Designing an antibody Fv against a PaaI family thioesterase

The starting design was an antibody Fv modelled against the loops and neighboring strands of a PaaI family thioesterase from Pseudomonadota. All structures and binding effects here were computed, and experiments would be needed to confirm them.

Target sequence: MDRPVPPEGWKAMEFPGLIGRLGPLLSQRNGDGWRYGLVVEPMHTNVLGIVHGGTLMTLLDQTATLEAVWRTRERSIVTISMTTRFLGAGRLGDLLVGEGRLTKVTRSLIFLEAAISAGGEPVADASVIMKRTGTGGKE

Starting design: VH: EVQLLESGGGLVQPGGSLRLSCAASGFTISSKIMGWVRQAPGKGLEWVSSIITAAGYTYYADSVKGRFTISRDNSKNTLYLQMNSLRAEDTAVYYCAKIAVPGSRNDGGYWGQGTLVTVSS VL: DIQMTQSPSSLSASVGDRVTITCRASQYIGLLLNWYQQKPGKAPKLLIYSASKLQSGVPSRFSGSGSGTDFTLTISSLQPEDFATYYCQQLGTLRFTFGQGTKVEIK

Folding the sequences together gives this model.
Amino acid sequence: MDRPVPPEGWKAMEFPGLIGRLGPLLSQRNGDGWRYGLVVEPMHTNVLGIVHGGTLMTLLDQTATLEAVWRTRERSIVTISMTTRFLGAGRLGDLLVGEGRLTKVTRSLIFLEAAISAGGEPVADASVIMKRTGTGGKE
Amino acid sequence: EVQLLESGGGLVQPGGSLRLSCAASGFTISSKIMGWVRQAPGKGLEWVSSIITAAGYTYYADSVKGRFTISRDNSKNTLYLQMNSLRAEDTAVYYCAKIAVPGSRNDGGYWGQGTLVTVSS
Amino acid sequence: DIQMTQSPSSLSASVGDRVTITCRASQYIGLLLNWYQQKPGKAPKLLIYSASKLQSGVPSRFSGSGSGTDFTLTISSLQPEDFATYYCQQLGTLRFTFGQGTKVEIK
């Protein structure tokens, strides 16, 4: 099986580890920022055949991380809190679209909102707090 | 009312090409899983190809990979199968299908009536 | 590819009989299995999706059960219009392979 060609207007991102195994994660320019995509395949589904909550949380976390990096240029960050709401079912064959929004940056913390939709309908969202690691050495 | 209507079948010589079309009505093919399934005379159903229409991700049976291309035009609500380098074993009725998947937004699974492709000298 | 093995290949039954048809997947597919009915000269018709969910308009005498690798289609009381060939299809990969079919004939 050859790797799929990204949808028009989307580019495949290459990541190692978990994101690479679930991916490819897709990206698309959206105004002065980005939105991210994941095509739902059987490996992303739970025992009921709908998108696994863990898949959604992974996409929310990655969306928030990439938005944080884009807006702050800080790459040394870790998630310390994520509060998630599951609003609707994602389905096999959906294009899940993730968008993040930076809400506050402090010396050591980055606050974000992240949301996932499919076909314009809400699927999940999260409030995310990230911590800058090594702040004494890098700012 | 949901309908899928295949066209483009016919008689073709080995090595030839055909393009099948499947016009959908009663639903939009965007954000669906669509596919082509064939049935040789007196035989069972054989999956040929599928497409995730939201992303254009395509999948092919080994017997047709490299020769057949599935595509769609969301603006025309139409699915296509380009068949090249046809062989006698490709002789079959070709069905267009919308695949039913789990979830609260399930809008059902549907098949067209099929179009006959005969590959013969 | 995931191979789907249907059993039996054919059966003979009378109107009113309870009929069961099984499918086994070569790999775990969860609930990602559809059942179809096909009458001679006609297109297939979806009966069951997600292993057990009835497609709209399908009579309640049809039911599906199973998960993982082993699945069953049941017709609780066979009717004259149910003499047909039945197929399972896996959605555990996006290479949606079918079982070989089960022909249900009049005894």

Residues were numbered sequentially along each chain. In CDR-H2, heavy I52, A55 and Y57 gathered around target V39. Heavy I33, heavy V101 and light L94 lay against target L92, while heavy R105 reached target R91. Heavy P102, light L31 and light L32 covered the target loop from V47 to G49. Each mutant was compared with the parent sequence, meaning the best design up to that point.

1. Heavy R105K changed a CDR-H3 arginine that made a backbone hydrogen bond to target R91. Where this mutation was made, predicted affinity was preserved. The lysine only grazed target R91, suggesting that the hydrogen bond contributed little in this setting. The parent sequence kept arginine.

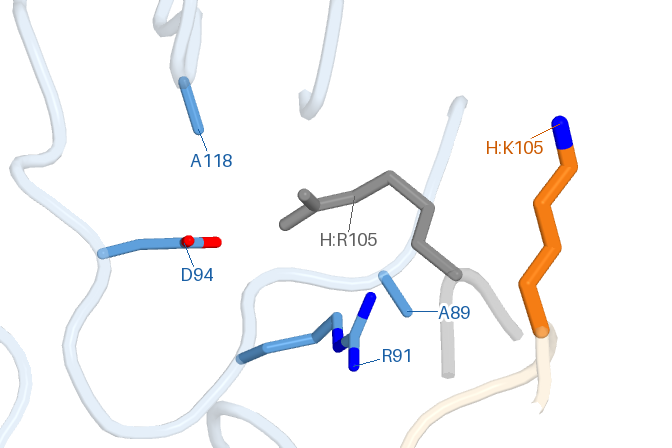
Heavy R105K is shown with the old side chain gray, the new one orange, and target A89, R91, D94 and A118 blue. The close-ups each come from a single predicted structure, whose polar contacts are dashed; the discussion ignores those that don't recur across predictions.

2. Heavy Y57W, G103T and S104D came together. The tyrosine had rested on target P4 and V39, the glycine had brushed target I50 and R91, and the serine had lacked a steady contact. Per the model, binding moved upward, and this mutant became the parent sequence. Tryptophan kept the tyrosine's partners, added target P24 and E41, and hydrogen-bonded to the target V5 backbone. Threonine settled against target R91, and aspartate skimmed target A89. The broad indole ring and its NH plausibly helped, but no mutation could be credited alone.

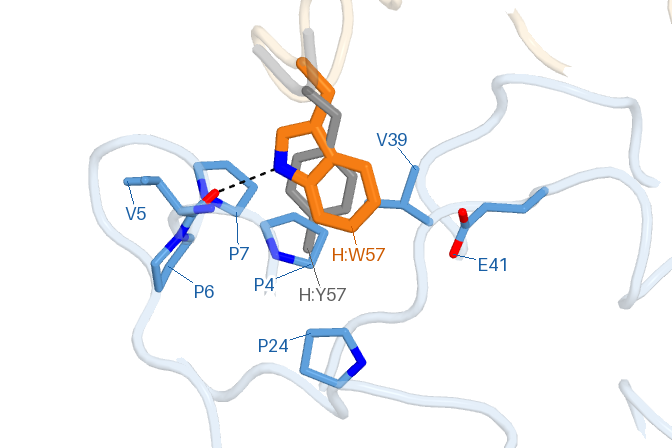
Heavy Y57W is shown among target P4, V5, P24, V39 and E41.

3. Heavy I33T altered a CDR-H1 residue seated on target L92 and G93. It left the Fv a far weaker predicted binder and was discarded. The mutant could not be placed reliably on the target. Threonine is smaller and more polar than isoleucine, so it probably covered this nonpolar patch poorly.

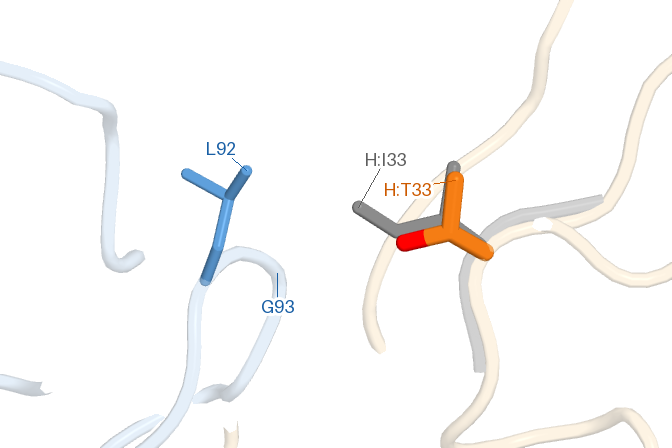
Heavy I33T is overlaid on the parent's pose beside target L92 and G93.

4. Heavy A54P, W57Y and R105K were combined. The alanine had grazed target G93 and L95, the tryptophan had spanned target P4, V5, P24, V39 and E41, and the arginine had sat near the like-charged target R91. The computed verdict was greatly weakened binding, and none was kept. No dependable pose emerged. Proline may have distorted CDR-H2 while the indole's contacts were lost, but these effects could not be separated.

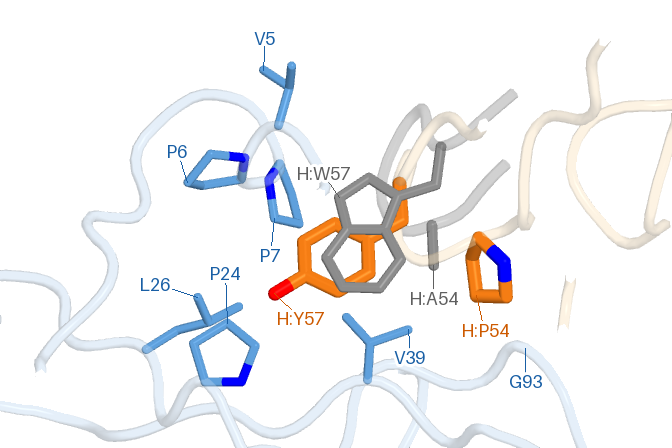
Heavy W57Y and A54P are shown with target V5, P7, P24, V39 and G93.

5. Heavy I52L reshaped a CDR-H2 side chain that lay against target V39 and G93. The mutant was predicted to outbind the parent sequence and replaced it. Leucine retained only the packing against target G93, so the contacts did not explain the gain. Its different branching may have fitted the loop more comfortably.

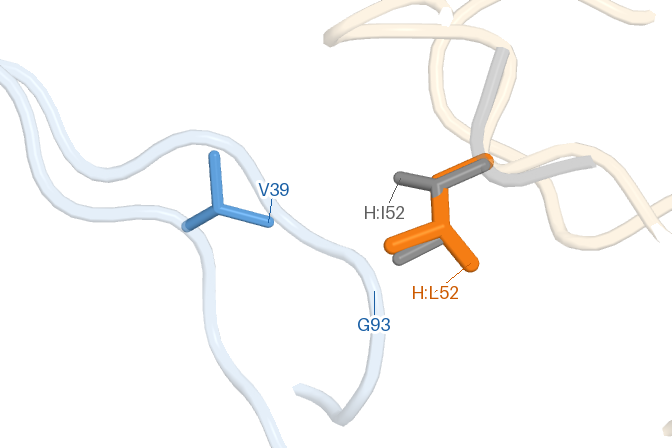
Heavy I52L is shown beside target V39 and G93.

6. Light G92L replaced a CDR-L3 glycine that lightly touched target P42. When it was introduced, modelled binding declined sharply, and glycine stayed. The complex had no well-defined arrangement. Leucine may have lacked room, or the loop may have needed glycine's backbone freedom.

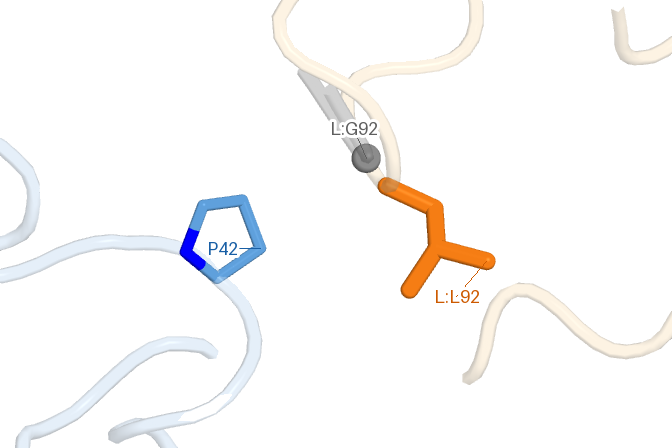
Light G92L is shown next to target P42.

7. Light G30Y changed a CDR-L1 glycine with no consistent target contact. Where this mutation was made, predicted affinity fell steeply, and it was dropped. Tyrosine made only glancing contacts with target P42, T45, N46 and V47. The ring perhaps disturbed the loop or its approach without packing well enough to compensate.

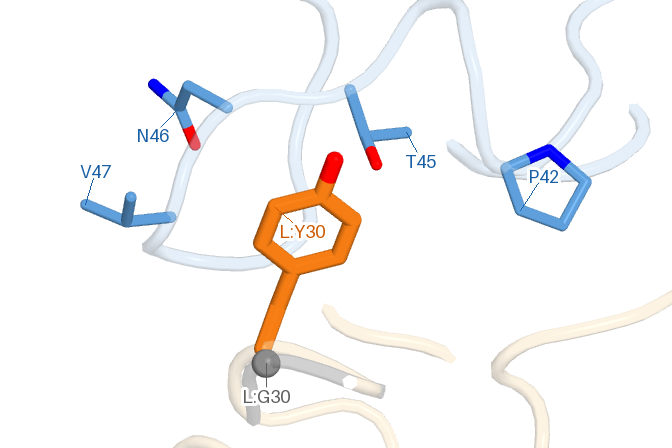
Light G30Y is shown with target P42, T45, N46 and V47.

8. Heavy D104N neutralized a CDR-H3 aspartate that by now formed a salt bridge with target R91. Per the model, binding moved neither up nor down, and aspartate remained. Asparagine rested against target A89 instead. Either the salt bridge was worth little or the new packing offset its loss.

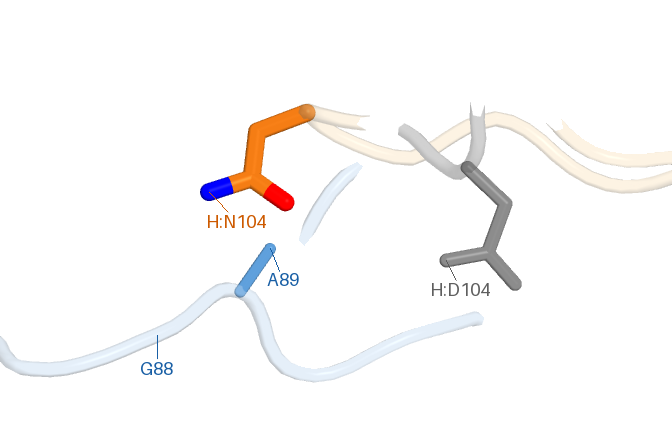
Heavy D104N is shown near target G88 and A89, with the parent overlaid on the mutant's pose.

9. Heavy I33T, heavy L52I and light L32D were made together. Heavy I33 had covered target L92 and G93, heavy L52 had met target G93, and light L32 had skimmed target P42, T45 and G49. The set left the Fv a much weaker predicted binder and was rejected. Its placement was uncertain. Heavy I33T had behaved similarly alone and may have sufficed, leaving the effect of the new light-chain charge unknown.

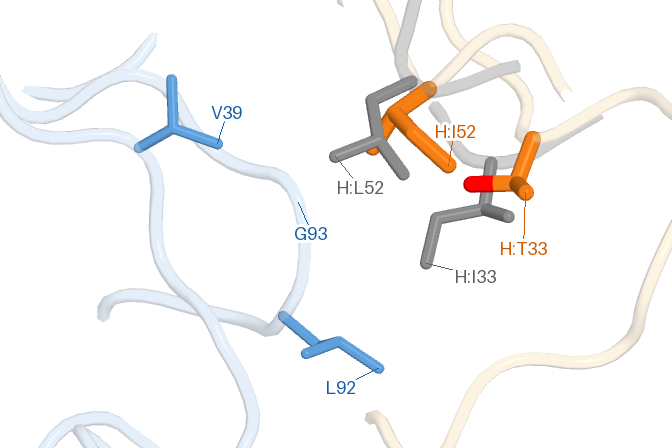
Heavy L52I and I33T are shown with target V39, L92 and G93.

10. Heavy T103Y enlarged a CDR-H3 residue lying against target I50, A89 and R91. The computed verdict was improved binding, and this mutant became the parent sequence. Tyrosine leaned on target I50 and made a backbone hydrogen bond to target R91. Heavy R105 also gained packing against target R91, while light L31 lost target V47. The aromatic ring probably suited the nonpolar isoleucine and helped position the loop.

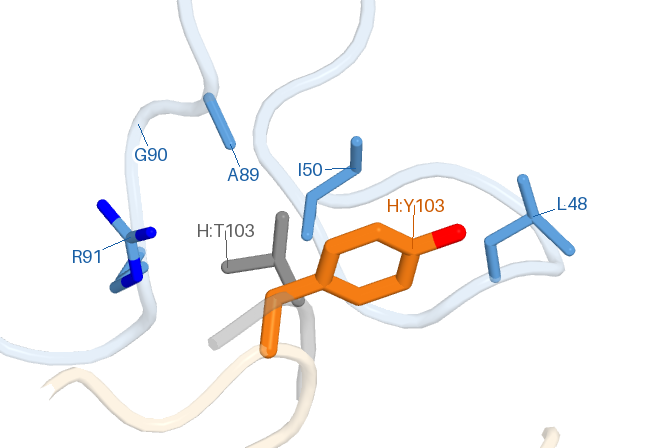
Heavy T103Y is shown among target L48, I50, A89, G90 and R91.

11. Heavy A55L, T58I and R105N were combined. The alanine had touched target V39, and the threonine had lacked a steady partner. The arginine had lain against target R91, despite their like charges, and formed a salt bridge with target D94. The mutant was predicted to underperform the parent sequence and was set aside. Leucine reached target P7, V39 and L95, isoleucine grazed target P4, and asparagine scarcely met target R91. Neighbors gained some contacts, but heavy W57 lost its bond to target V5, heavy I33 lost target G93, and light L31 lost target L48. These shifts or the missing salt bridge could have outweighed the added packing.

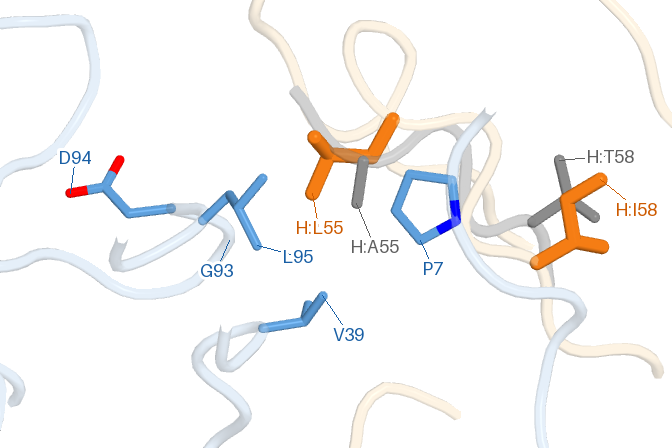
Heavy A55L and T58I are shown with target P7, V39, G93, D94 and L95.

12. Heavy A54R replaced a CDR-H2 alanine in faint contact with target G93 and L95. When it was introduced, modelled binding declined, so alanine stayed. Arginine packed against target L95, but placing a charge beside that nonpolar side chain may have cost more than the contact returned.

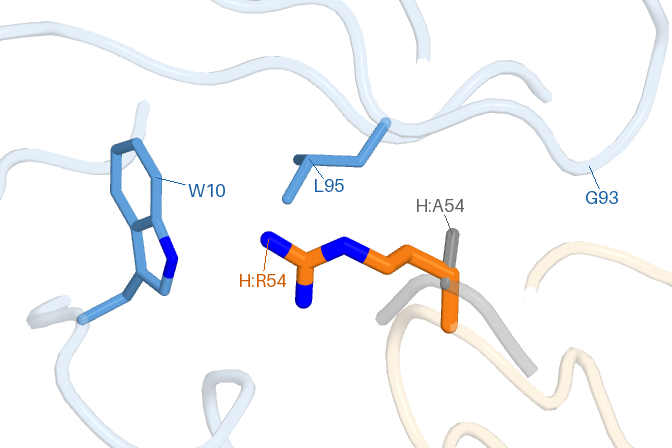
Heavy A54R is shown near target W10, G93 and L95.

13. Light L94Y changed a CDR-L3 leucine nestled against target E41, P42 and L92. Where this mutation was made, predicted affinity was preserved, and leucine was retained. Tyrosine kept those partners and hydrogen-bonded to the backbones of target V40 and G93. Light L32 replaced light L91 against target L92, and heavy W57 lost target P24, so gains and losses may have cancelled.

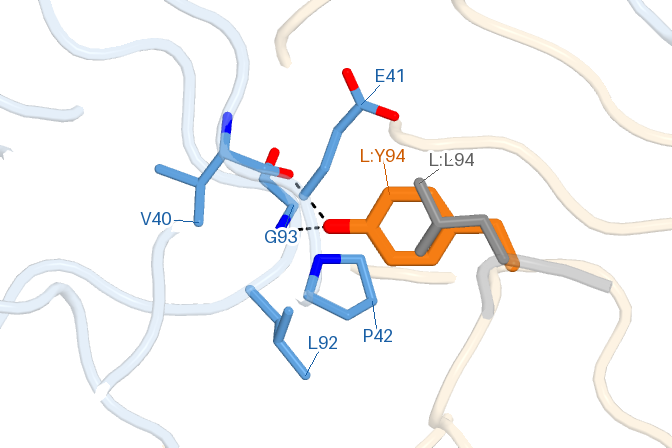
Light L94Y is shown among target V40, E41, P42, L92 and G93.

14. Light L31T altered a CDR-L1 leucine resting on target L48. Per the model, binding stayed about level, and the parent sequence stood. Threonine hydrogen-bonded to the target V47 backbone, apparently a fair exchange for the nonpolar contact.

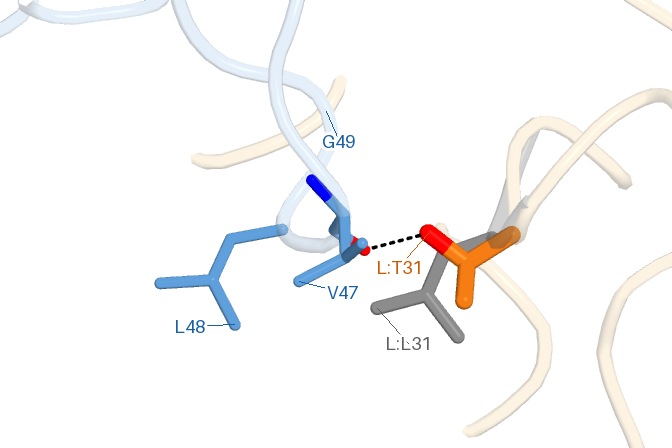
Light L31T is shown beside target V47, L48 and G49.

15. Heavy A54R, W57Y and Y103G came together. The alanine had brushed target G93 and L95, the tryptophan had engaged target P4, V5, P24 and V39, and the tyrosine had held target I50 and R91. The set left the Fv a far weaker predicted binder and was discarded. Arginine again met target L95. Heavy Y57 covered target P4, P7 and V39 without the hydrogen bond, and glycine only skimmed its predecessor's partners. Target R91 lost heavy R105 but gained a salt bridge with heavy D104. Reduced aromatic contact probably compounded the cost of heavy A54R.

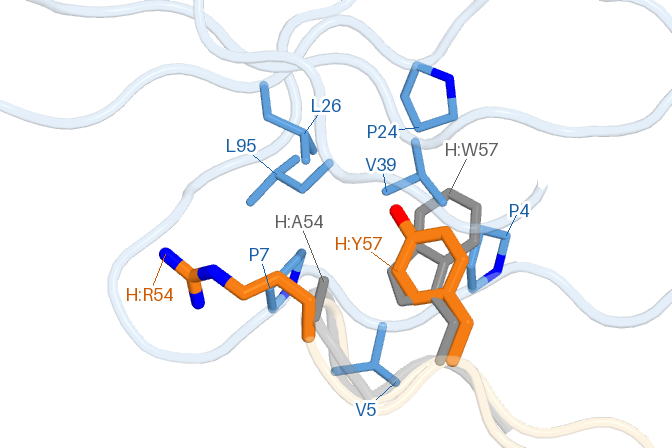
Heavy W57Y and A54R are shown with target P4, V5, P7, P24, V39 and L95.

16. Heavy R105H replaced the arginine that lay against target R91 and paired with target D94. The mutant was predicted to underperform the parent sequence and was not kept. Histidine hardly reached target R91, although heavy Y103 gained target A89 and light L31 regained target V47. Being shorter and mostly neutral, it likely could not replace the salt bridge. Lysine had been tolerated here, but it kept the charge and was tested alone before that bridge appeared.

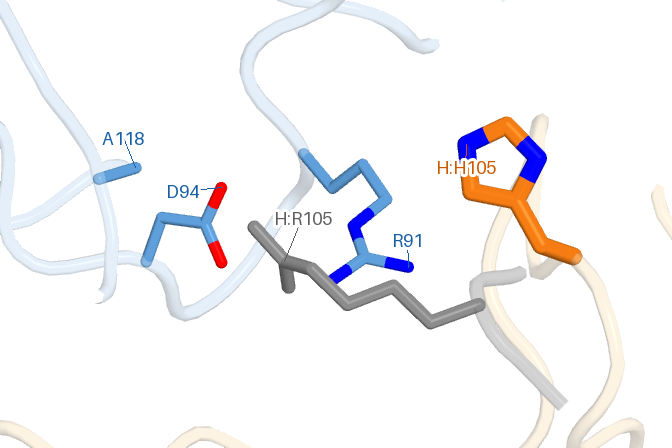
Heavy R105H is shown with target R91, D94 and A118.

The best design was mutant 10, which carried heavy I52L, Y57W, G103Y and S104D relative to the start. Its predicted binding was far better than the starting design's, and its interface was modelled with confidence.

Final design: VH: EVQLLESGGGLVQPGGSLRLSCAASGFTISSKIMGWVRQAPGKGLEWVSSILTAAGWTYYADSVKGRFTISRDNSKNTLYLQMNSLRAEDTAVYYCAKIAVPYDRNDGGYWGQGTLVTVSS VL: DIQMTQSPSSLSASVGDRVTITCRASQYIGLLLNWYQQKPGKAPKLLIYSASKLQSGVPSRFSGSGSGTDFTLTISSLQPEDFATYYCQQLGTLRFTFGQGTKVEIK

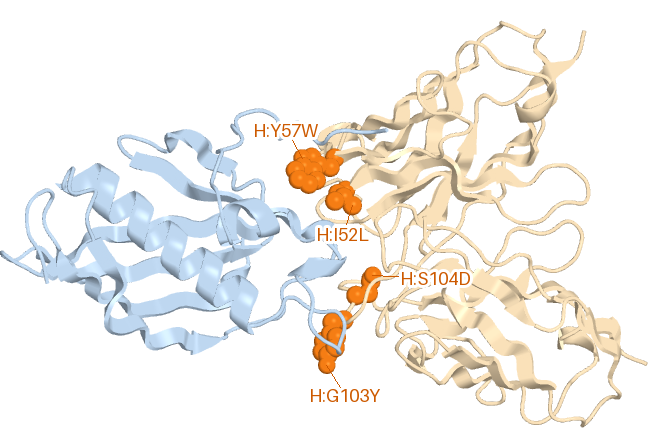
The whole final complex is shown with the target pale blue, the binder pale orange, and side chains that differ from the start as orange spheres.

The predictions favored nonpolar cover for target L92 and G93, supplied by heavy I33, L52 and V101 with light L91 and L94. The best design added two aromatic side chains: tryptophan at heavy 57, lying on target P4, P24 and V39 and bonding to the target V5 backbone, and tyrosine at heavy 103, against target I50. A long, positive side chain at heavy 105 appeared useful for reaching target D94. Framework residue heavy K65 paired with target D2, though its contribution went untested.

The models tolerated asparagine at heavy 104, threonine at light 31 and tyrosine at light 94. They disfavored threonine at heavy 33, arginine at heavy 54, histidine at heavy 105, and bulky replacements for light G30 or G92. Keeping heavy 54 and those glycines small served predicted binding better than the larger side chains tried there.